Antibody Fv design against a bacterial periplasmic heavy metal sensor

The target is a periplasmic heavy metal sensor from bacteria, possibly a single domain of the full protein.

Target sequence: MQQQRTIGLKPEQRTTITRAIQEFQTKVLDLQWQMQDETQRLTELLDKPAVDQTAALAQIDKLLAVERDVKRAHIGLLIQIKNNLTADQQARLRQVSSP

Starting Fv: VH: DVQLQESGPSLVKPSQTLSLTCSVTGDSIFSLIWSWIRKFPGNRLEYMGFVILNIYTDYNPSLKSRISITRDTSKNQYYLDLNSVTTEDTATYYCANNTLVYWGQGTLVTVSA VL: DIVLTQSPATLSVTPGNSVSLSCRASQSIGNKLHWYQQKSHESPRLLIKYASSLVSGIPSRFSGSGSGTDFTLSINSVETEDFGMYFCQQVKELLPTFGGGTKLEIK

Computed backbone of the complex, before any changes:
């Protein structure tokens, strides 16, 4: 089990990270609900007795675009947090296995 | 298709540490921020805190000296430790994602002598 | 700390009637308020985001209004499935807080 460590964030680092997290939460919340809508539309297309392949494949492309944006938002937040850390703070994090 | 499941003891004695695990399955690639929330018997909800990886935590000030939220990246698990519990810590405990769209089922923890 | 005060604590209503639930913040939070519903033995469900935006899949009989410090969740023509707890949550600060809840029950 990996122990969590407080790496000594300064007040200005906390402020910057807080803003980044809030912006991320706003974006991901909207994307998660869009993903629900696009999934429902795909389900409706696939439930028809005669499935329109062109429409269904276009719909899956929309769903995949939303999923791409969710993943980019997560990676973007991680980068913003990491770049806000000092080299020493980042060195402490490398002592712990991370994907 | 993210799934969350709380686990841990349902009964804890006063002054002990309450320890819970949140297991995250499904699309877990970017499970960066996870939260713990609890609901008291009177139906009041309290946001307890969150963790980002192993680098940032923020805790409810009312709990700050007693709470620890940690992560095990190898098991995709998040942990809640609440020290020195009293009967007032009796509640249903939930883990949830950072936007509170995905929640676990909740686990009731009773603190009783 | 931002304190949210919900009123009333309990609201008894006959199905078919309309109700309004109040949430008041101790300081201005702009539109940064969410509304949740929690039924017995379930986890909370988001109904309204950012004061007035209806979440996809939530029935249109739910609506939200207000900004700053005074917020309202309205339910037009309450249905039996709507009974349960309702919570407001501020998201102006990173550590959100919840209101004390309003219990909506059958009259």
């Amino acid at each position: 089990m990996q122990q969590q460590r407080t790496i000594g964030l300064k007040p200005e680092q906390r402020t910057t990270i807080t803003r980044a997290i809030q912006e991320f939460q706003t974006k991901v919340l909207d994307l998660q609900w869009q993903m629900q809508d696009e999934t429902q539309r795909l389900t409706e297309l696939l439930d028809k007795p005669a499935v329109d392949q062109t429409a269904a494949l276009a719909q899956i492309d929309k769903l995949l675009a939303v999923e791409r944006d969710v993943k980019r938002a997560h990676i973007g937040l991680l980068i913003q947090i990491k770049n806000n850390l000092t080299a020493d703070q980042q060195a402490r994090l490398r002592q712990v296995s991370s994907p | 298709d993210v799934q969350l499941q709380e686990s841990g003891p349902s009964l804890v004695k006063p002054s002990q540490t309450l320890s819970l695990t949140c297991s995250v399955t499904g699309d877990s690639i970017f499970s960066l921020i996870w939260s713990w929330i609890r609901k008291f018997p009177g139906n009041r909800l309290e946001y307890m805190g969150f963790v980002i990886l192993n680098i940032y935590t923020d805790y409810n000030p009312s709990l700050k000296s007693r709470i620890s939220i940690t992560r095990d990246t190898s098991k995709n698990q998040y942990y809640l430790d609440l020290n020195s519990v009293t009967t007032e810590d009796t509640a249903t405990y939930y883990c949830a994602n950072n936007t509170l769209v995905y929640w676990g089922q909740g686990t009731l923890v009773t603190v009783s002598a | 700390d931002i304190v949210l005060t919900q009123s009333p604590a309990t609201l008894s209503v006959t199905p078919g009637n309309s109700v309004s639930l109040s949430c008041r913040a101790s300081q201005s939070i702009g539109n940064k308020l969410h509304w949740y519903q929690q039924k017995s033995h379930e986890s909370p469900r988001l109904l309204i985001k950012y004061a007035s935006s209806l979440v996809s899949g939530i029935p249109s009989r739910f609506s939200g209004s207000g900004s700053g410090t005074d917020f309202t969740l309205s339910i037009n023509s309450v249905e039996t499935e709507d009974f349960g707890m309702y919570f407001c949550q501020q998201v102006k600060e990173l550590l959100p807080t919840f209101g004390g809840g309003t219990k909506l029950e059958i009259k």

The site is mostly helical. It combines hydrophobic residues such as Ile21, Phe24, Leu29, Trp33, Leu77, Leu78 and Ile81 with polar ones such as Gln25, Gln32, Lys71 and His74. Binder residues are marked HC (heavy chain) or LC (light chain), and unmarked residues belong to the target. Numbering is sequential along each chain and follows no antibody scheme.

All structures are computer models, and every binding effect is predicted from them, not measured. Each mutant is built on the incumbent, the best design so far.

1. HC aspartate 27, which grazes Lys71, goes to asparagine, and HC asparagine 98, which rests on Gln25, goes to threonine. Predicted binding is about the same, and the starting design remains the incumbent. HC Thr98 hydrogen-bonds to Gln25, while HC Phe30 trades Lys71 for Gln32 and loses its backbone bond to His74. Gains and losses appear to cancel.

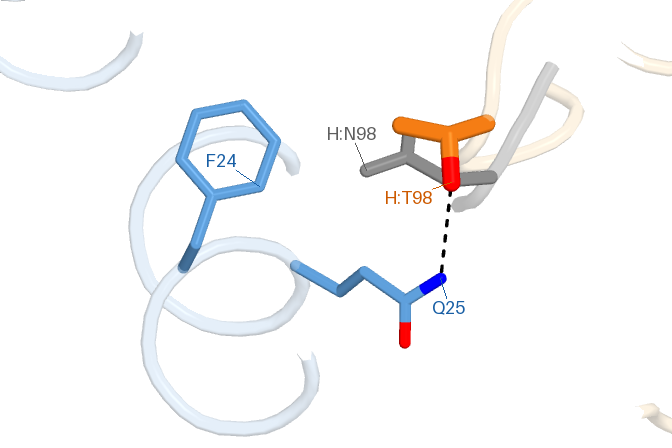
HC asparagine 98 to threonine is shown with the old side chain in gray, the new one in orange, and target Phe24 and Gln25 in blue. Throughout, dashed lines are the polar contacts of just the one model drawn; the description keeps to bonds found in a majority of the models.

2. HC leucine 32 to asparagine replaces a side chain lying against His74, and LC histidine 34 to threonine replaces one that brushes Leu29. The modelled interface is no better or worse, so neither is kept. In a shifted pose, HC Asn32 hydrogen-bonds to Gln32 and LC Thr34 meets Trp33. Lost CDR-H3 packing against Gln25 may offset these gains.

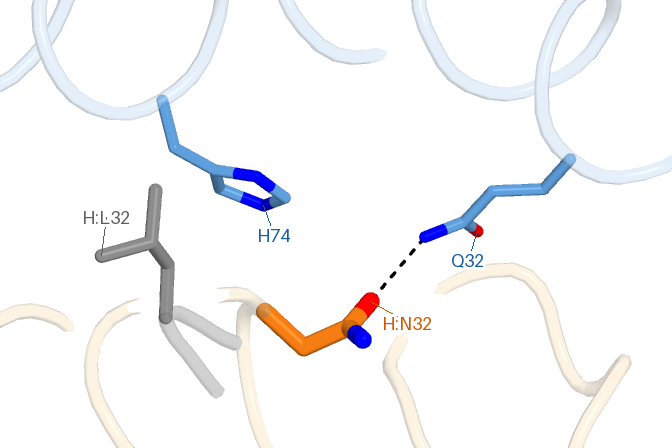
HC leucine 32 to asparagine appears with target Gln32 and His74, the old binder overlaid on the new pose.

3. This mutant changes HC tyrosine 59 to leucine and LC valine 91 to isoleucine, where neither original residue holds a steady contact. The prediction hardly moves, and the incumbent stays. HC Leu59 only skims Met1 and LC Ile91 only skims Gln22, probably too lightly to matter.

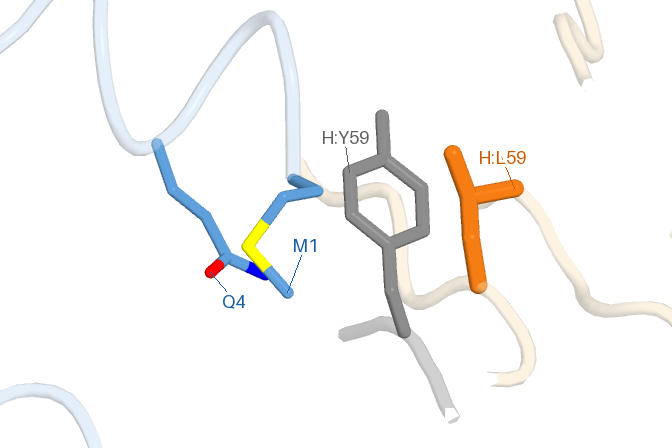
HC tyrosine 59 to leucine is drawn with target Met1 and Gln4.

4. HC aspartate 27, at the edge of Lys71, becomes serine, and HC isoleucine 52, seated against Ile21 and Ile81, becomes proline. The mutant is predicted to bind worse and is dropped. The model cannot place it reliably, so its contacts are unknown. Proline may distort CDR-H2, though its effect is not isolated.

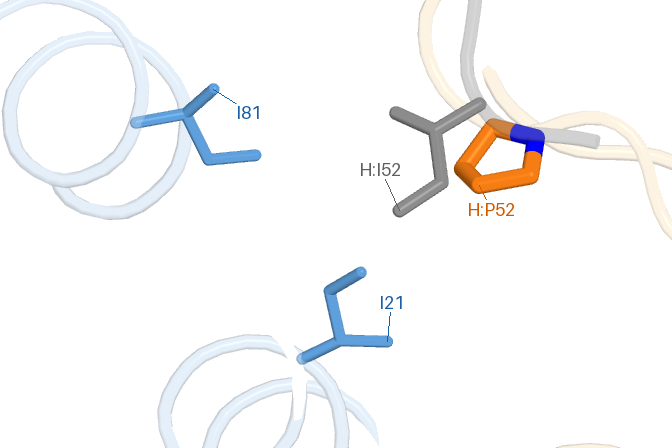
HC isoleucine 52 to proline is shown with target Ile21 and Ile81.

5. HC isoleucine 33, touching Phe24 and Leu77, goes to valine, and HC leucine 53, touching Leu78, goes to methionine. Modelled binding is essentially unchanged, as is the incumbent. The shorter HC Val33 keeps Phe24 but loses Leu77, and HC Met53 still covers Leu78. These conservative substitutions seem to preserve enough hydrophobic contact.

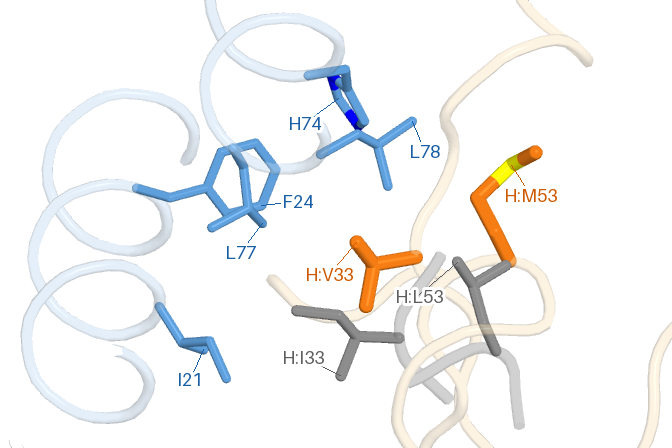
HC isoleucine 33 to valine and HC leucine 53 to methionine appear with target Phe24, Leu77 and Leu78.

6. HC isoleucine 52 contacts Ile21 and Ile81, HC tyrosine 56 contacts Leu9, Arg14, Ile17 and Ile21, and both become phenylalanine. The mutant is about as likely to bind, by the model, and is not retained. The pose shifts, with HC Phe52 adding Leu77 and HC Phe56 keeping the tyrosine's partners. The hydroxyl therefore looks dispensable in this setting.

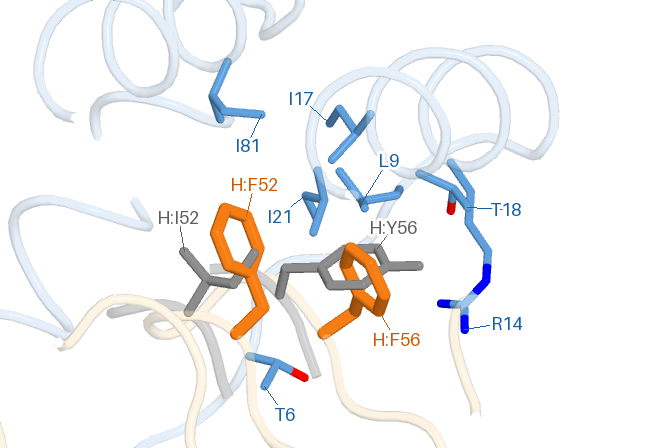
HC isoleucine 52 and HC tyrosine 56, each changed to phenylalanine, are drawn with target Leu9, Arg14, Ile17, Ile21 and Ile81.

7. HC asparagine 97, in faint contact with Gln32, goes to threonine, and LC tyrosine 50, which leans on and hydrogen-bonds to Thr26, goes to glutamine. Predicted binding holds level, and the incumbent stands. HC Thr97 has no stable contact, and LC Gln50 scarcely reaches Thr26. A pose shift brings HC Phe30 onto Gln32 and Met35, which may compensate.

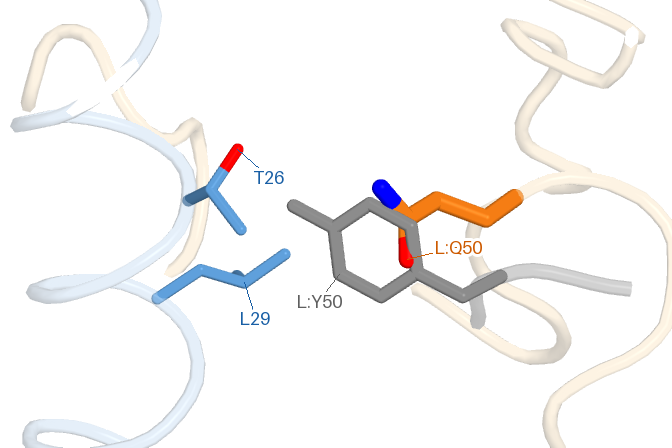
LC tyrosine 50 to glutamine is shown with target Thr26 and Leu29.

8. HC leucine 53, on Leu78, becomes isoleucine. HC threonine 99, which lies against Gln25 and Leu29 and hydrogen-bonds to Gln32, becomes serine. The model sees little difference, and neither is adopted. HC Ile53 retains Leu78, and HC Ser99 gives up only Gln25, suggesting that a smaller polar residue suffices there.

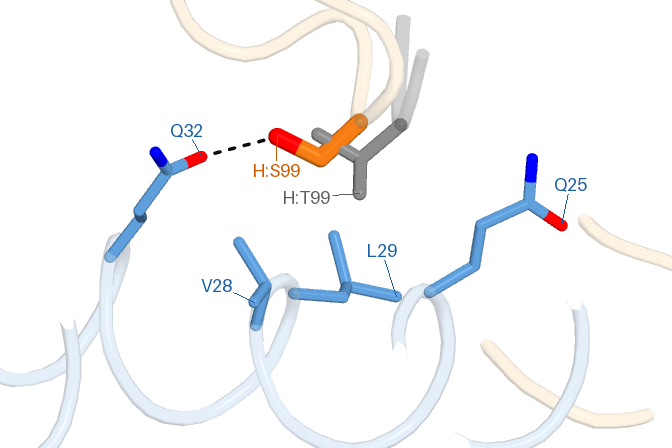
HC threonine 99 to serine appears with target Gln25, Val28, Leu29 and Gln32.

9. HC asparagine 54, just brushing Leu93 and Val96, goes to tyrosine, and HC isoleucine 55, against Ile7 and Leu93, goes to leucine. The modelled interface improves, and this mutant becomes the incumbent. HC Tyr54 lies against Leu93 and Arg94, hydrogen-bonds to Lys82 and Arg94, and makes a backbone bond with Ser97. HC Leu55 moves onto Ile81. Tyrosine's reach and its mix of ring and hydroxyl plausibly suit this partly polar patch, but the leucine may share the credit.

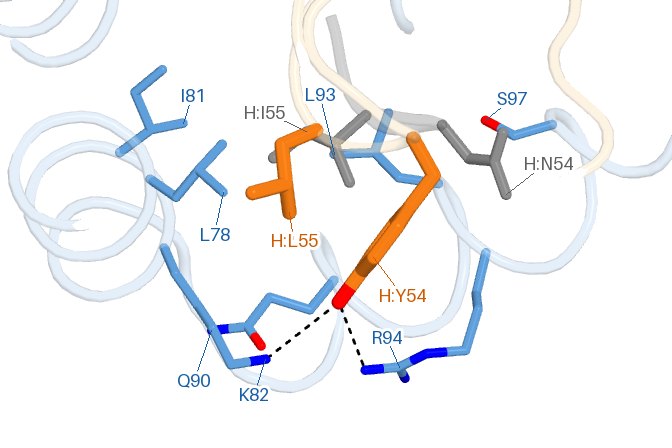
HC asparagine 54 to tyrosine and HC isoleucine 55 to leucine are shown with target Ile81, Lys82, Leu93, Arg94 and Ser97, the old binder overlaid on the new pose.

10. HC aspartate 27, now salt-bridged to Lys71, becomes lysine. HC threonine 99, touching Gln25, Val28 and Leu29 and bonded to Gln32, becomes aspartate. The mutant is predicted to bind far worse and is discarded. The pose shifts, HC Lys27 loses contact, and HC Asp99 only grazes Gln25, Leu29 and Gln32. Repulsion from Lys71 and a charge beside hydrophobic residues are both plausible costs.

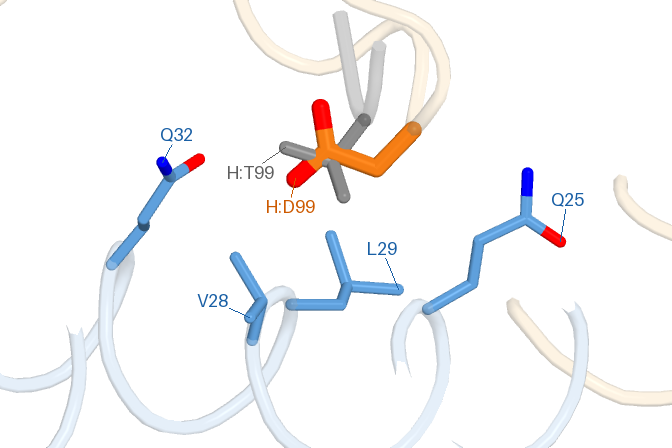
HC threonine 99 to aspartate is drawn with target Gln25, Val28, Leu29 and Gln32.

11. HC isoleucine 33, against Phe24 and His74, goes to glutamine, and HC valine 101, against Gln32 and Trp33, goes to leucine. The modelled interface deteriorates sharply, so the incumbent stays. HC Gln33 turns to hydrogen-bond with Gln25, and HC Leu101 loses Trp33. The shifted pose also separates HC Phe50 from Ile21 and HC Ile52 from Ile81. The new bond probably cannot repay so much hydrophobic contact.

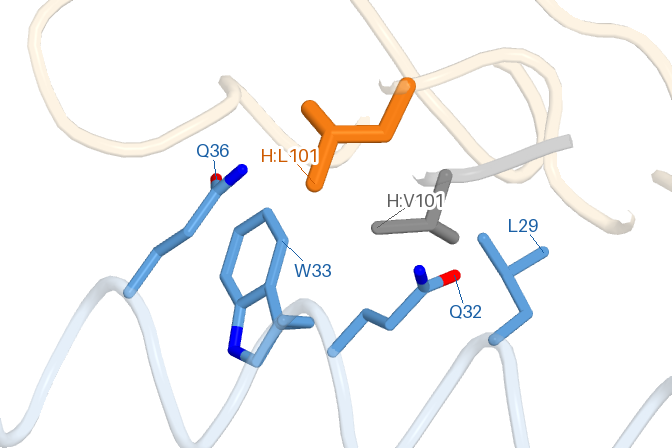
HC valine 101 to leucine appears with target Leu29, Gln32, Trp33 and Gln36.

12. HC aspartate 27, the partner of Lys71, becomes leucine, and HC phenylalanine 30, resting on His74, becomes tyrosine. This mutant is less likely to bind, by the model, and is set aside. HC Tyr30 meets Ile75 and Leu78 and forms a backbone bond with His74, but HC Leu27 finds no steady partner. Losing the salt bridge and the bond from HC Tyr54 to Lys82 may outweigh the gains.

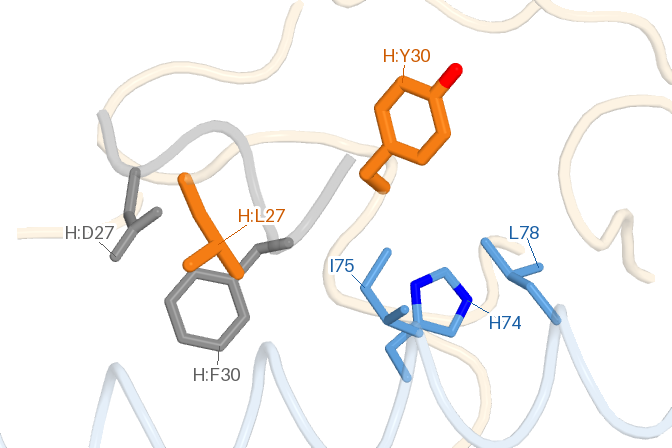
HC aspartate 27 to leucine and HC phenylalanine 30 to tyrosine are shown with target His74, Ile75 and Leu78, the old binder overlaid on the new pose.

13. HC aspartate 27, paired with Lys71, goes to threonine, and HC tyrosine 54, engaging Lys82, Leu93, Arg94 and Ser97, goes to arginine. Predicted binding is worse, and neither is kept. HC Thr27 disengages, and HC Arg54 merely skims Leu93 and Arg94. A positive charge likely sits poorly near Lys82 and Arg94, although the missing salt bridge could also be responsible.

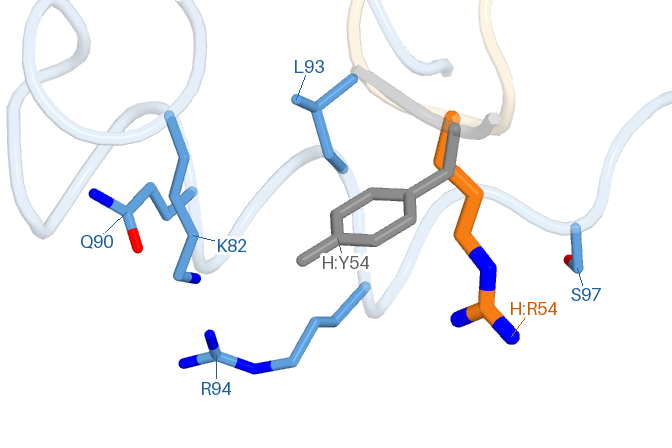
HC tyrosine 54 to arginine is drawn with target Lys82, Leu93, Arg94 and Ser97.

14. HC threonine 99, bonded to Gln32 and touching Gln25, Val28 and Leu29, becomes leucine. HC valine 101, on Gln32 and Trp33, becomes threonine. The modelled interface deteriorates, leaving the incumbent in place. HC Leu99 keeps only Gln25, and HC Thr101 only Gln32. The lost hydrogen bond and reduced cover of Leu29 and Trp33 are likely causes.

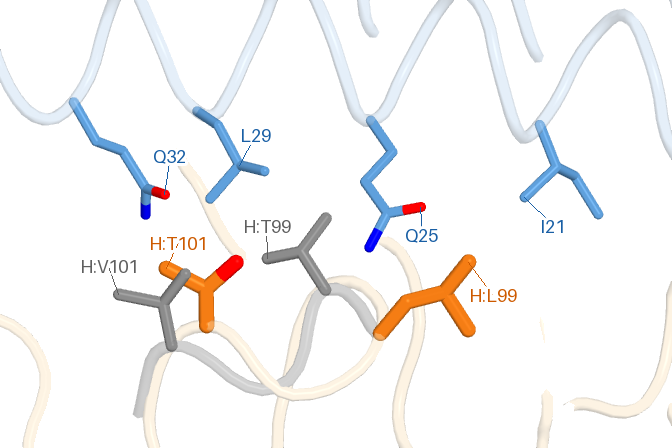
HC threonine 99 to leucine and HC valine 101 to threonine appear with target Gln25, Leu29 and Gln32, the old binder overlaid on the new pose.

15. HC phenylalanine 50, against Ile21, goes to tyrosine, and LC histidine 34, now against Leu29, goes to lysine. By the model, the mutant is much less likely to bind, and it is dropped. No dependable pose emerges, so contacts cannot explain the result. Added polarity beside either hydrophobic residue is a possible cause.

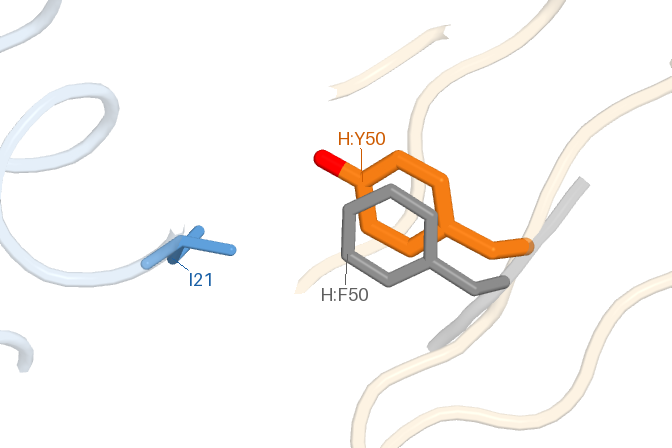
HC phenylalanine 50 to tyrosine is shown with target Ile21.

16. HC threonine 99, contacting Gln25, Val28, Leu29 and Gln32, becomes asparagine, and LC valine 55, touching only Trp33, becomes tryptophan. The mutant is predicted to bind better and takes over as incumbent. HC Asn99 hydrogen-bonds to the Gln25 backbone and stays against Leu29. LC Trp55 spreads over Leu29, Gln32, Trp33 and Gln36 and hydrogen-bonds to Gln36. The broad indole plausibly helps offset HC Tyr54's lost bonds to Lys82 and Arg94, but neither substitution is tested alone.

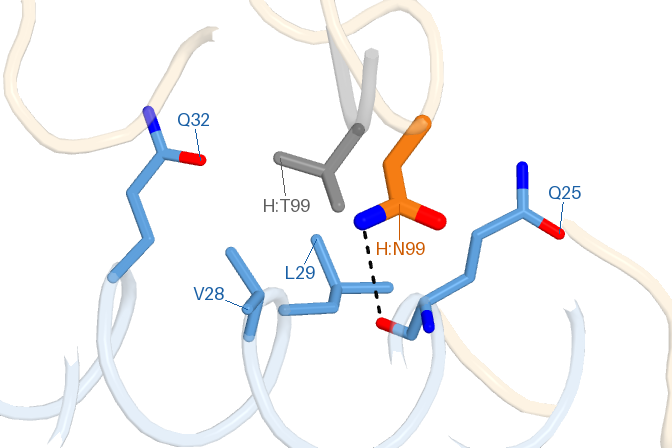
HC threonine 99 to asparagine is drawn with target Gln25, Val28, Leu29 and Gln32.

17. HC isoleucine 29, which touches Glu67 and shares a backbone bond with His74, goes to leucine, and HC leucine 53, on Leu78, goes to glycine. The modelled interface improves, and both are carried forward. HC Leu29 keeps those contacts and adds Val70 and Lys71. HC Gly53 has no steady contact, while HC Leu55 gains Lys82. Leucine's shape may fit the helix better, glycine may relax CDR-H2, or both.

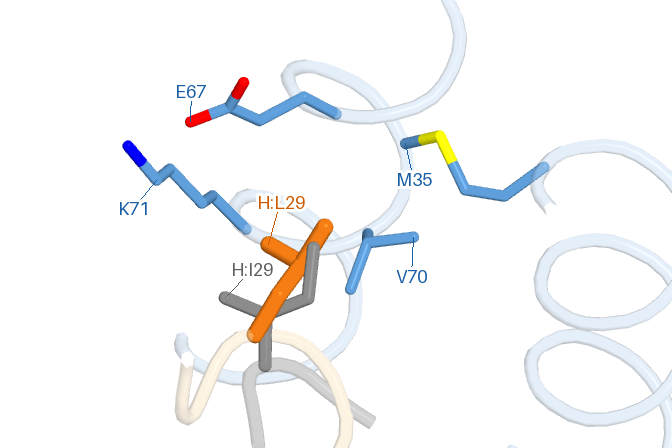
HC isoleucine 29 to leucine appears with target Met35, Glu67, Val70 and Lys71.

18. HC tyrosine 56, bonded to Gln4 and nestled against Ile17, Ile21 and Ile81, becomes glycine. LC serine 56, beside Trp33 and Gln36, becomes threonine. Predicted binding is far worse, and the incumbent holds. In a shifted pose, HC Gly56 hardly reaches Ile21, LC Thr56 moves to Gln40, and HC Leu32 leaves Leu77 and Leu78. Loss of the ring is the likelier cause, since mutant 6 tolerates phenylalanine there.

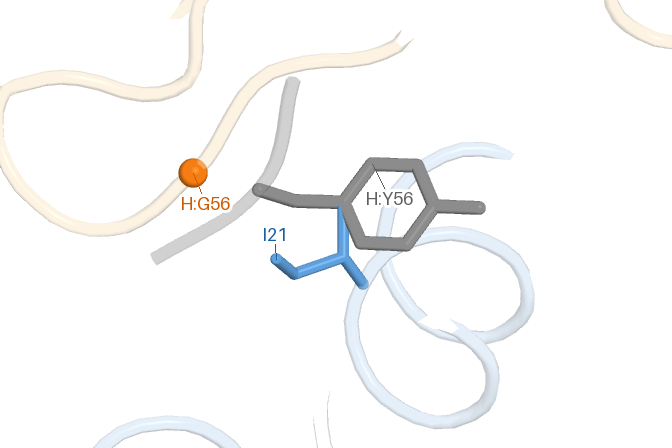
HC tyrosine 56 to glycine is shown with target Ile21, the old binder overlaid on the new pose.

The best design overall is mutant 17, which carries HC Leu29, HC Gly53, HC Tyr54, HC Leu55, HC Asn99 and LC Trp55. It is predicted to bind far better than the start, with moderate confidence in the modelled interface.

Final Fv: VH: DVQLQESGPSLVKPSQTLSLTCSVTGDSLFSLIWSWIRKFPGNRLEYMGFVIGYLYTDYNPSLKSRISITRDTSKNQYYLDLNSVTTEDTATYYCANNNLVYWGQGTLVTVSA VL: DIVLTQSPATLSVTPGNSVSLSCRASQSIGNKLHWYQQKSHESPRLLIKYASSLWSGIPSRFSGSGSGTDFTLSINSVETEDFGMYFCQQVKELLPTFGGGTKLEIK

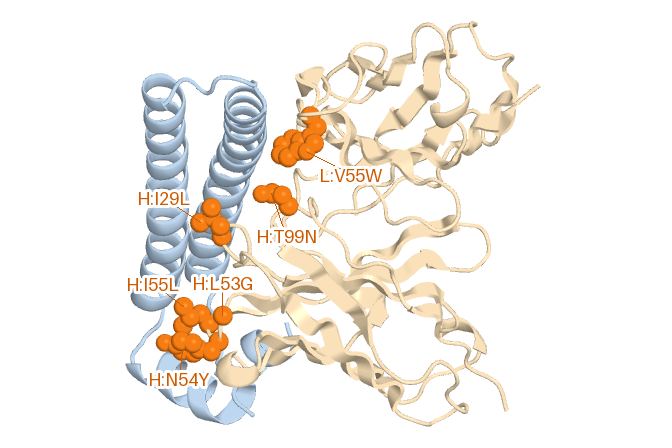
The whole final complex shows the target in pale blue, the binder in pale orange, and side chains that differ from the start as orange spheres.

The predictions favor broad hydrophobic cover of this target's helices, supported by neutral hydrogen-bonding groups. HC Phe50, HC Ile52, HC Leu55 and an aromatic ring at HC 56 cover the patch around Ile21 and Ile81. Hydrophobic residues at HC 29, HC 30, HC 32 and HC 33 span Phe24, Val28, Val70, His74 and Leu78. Along Gln25 to Gln36, the favored pairing is a small, neutral polar residue at HC 99 with tryptophan at LC 55. HC 53 needs no side chain. Tyrosine at HC 54 and aspartate at HC 27 are reasonable to keep, though neither is among the final model's main contacts.

The predictions disfavor mutants with proline at HC 52, glycine at HC 56, arginine at HC 54, aspartate or leucine at HC 99, or more polar residues at HC 33, HC 50 and HC 101. The same holds for lysine at HC 27 or LC 34. Because every mutant pairs two substitutions, each single-position preference remains an inference.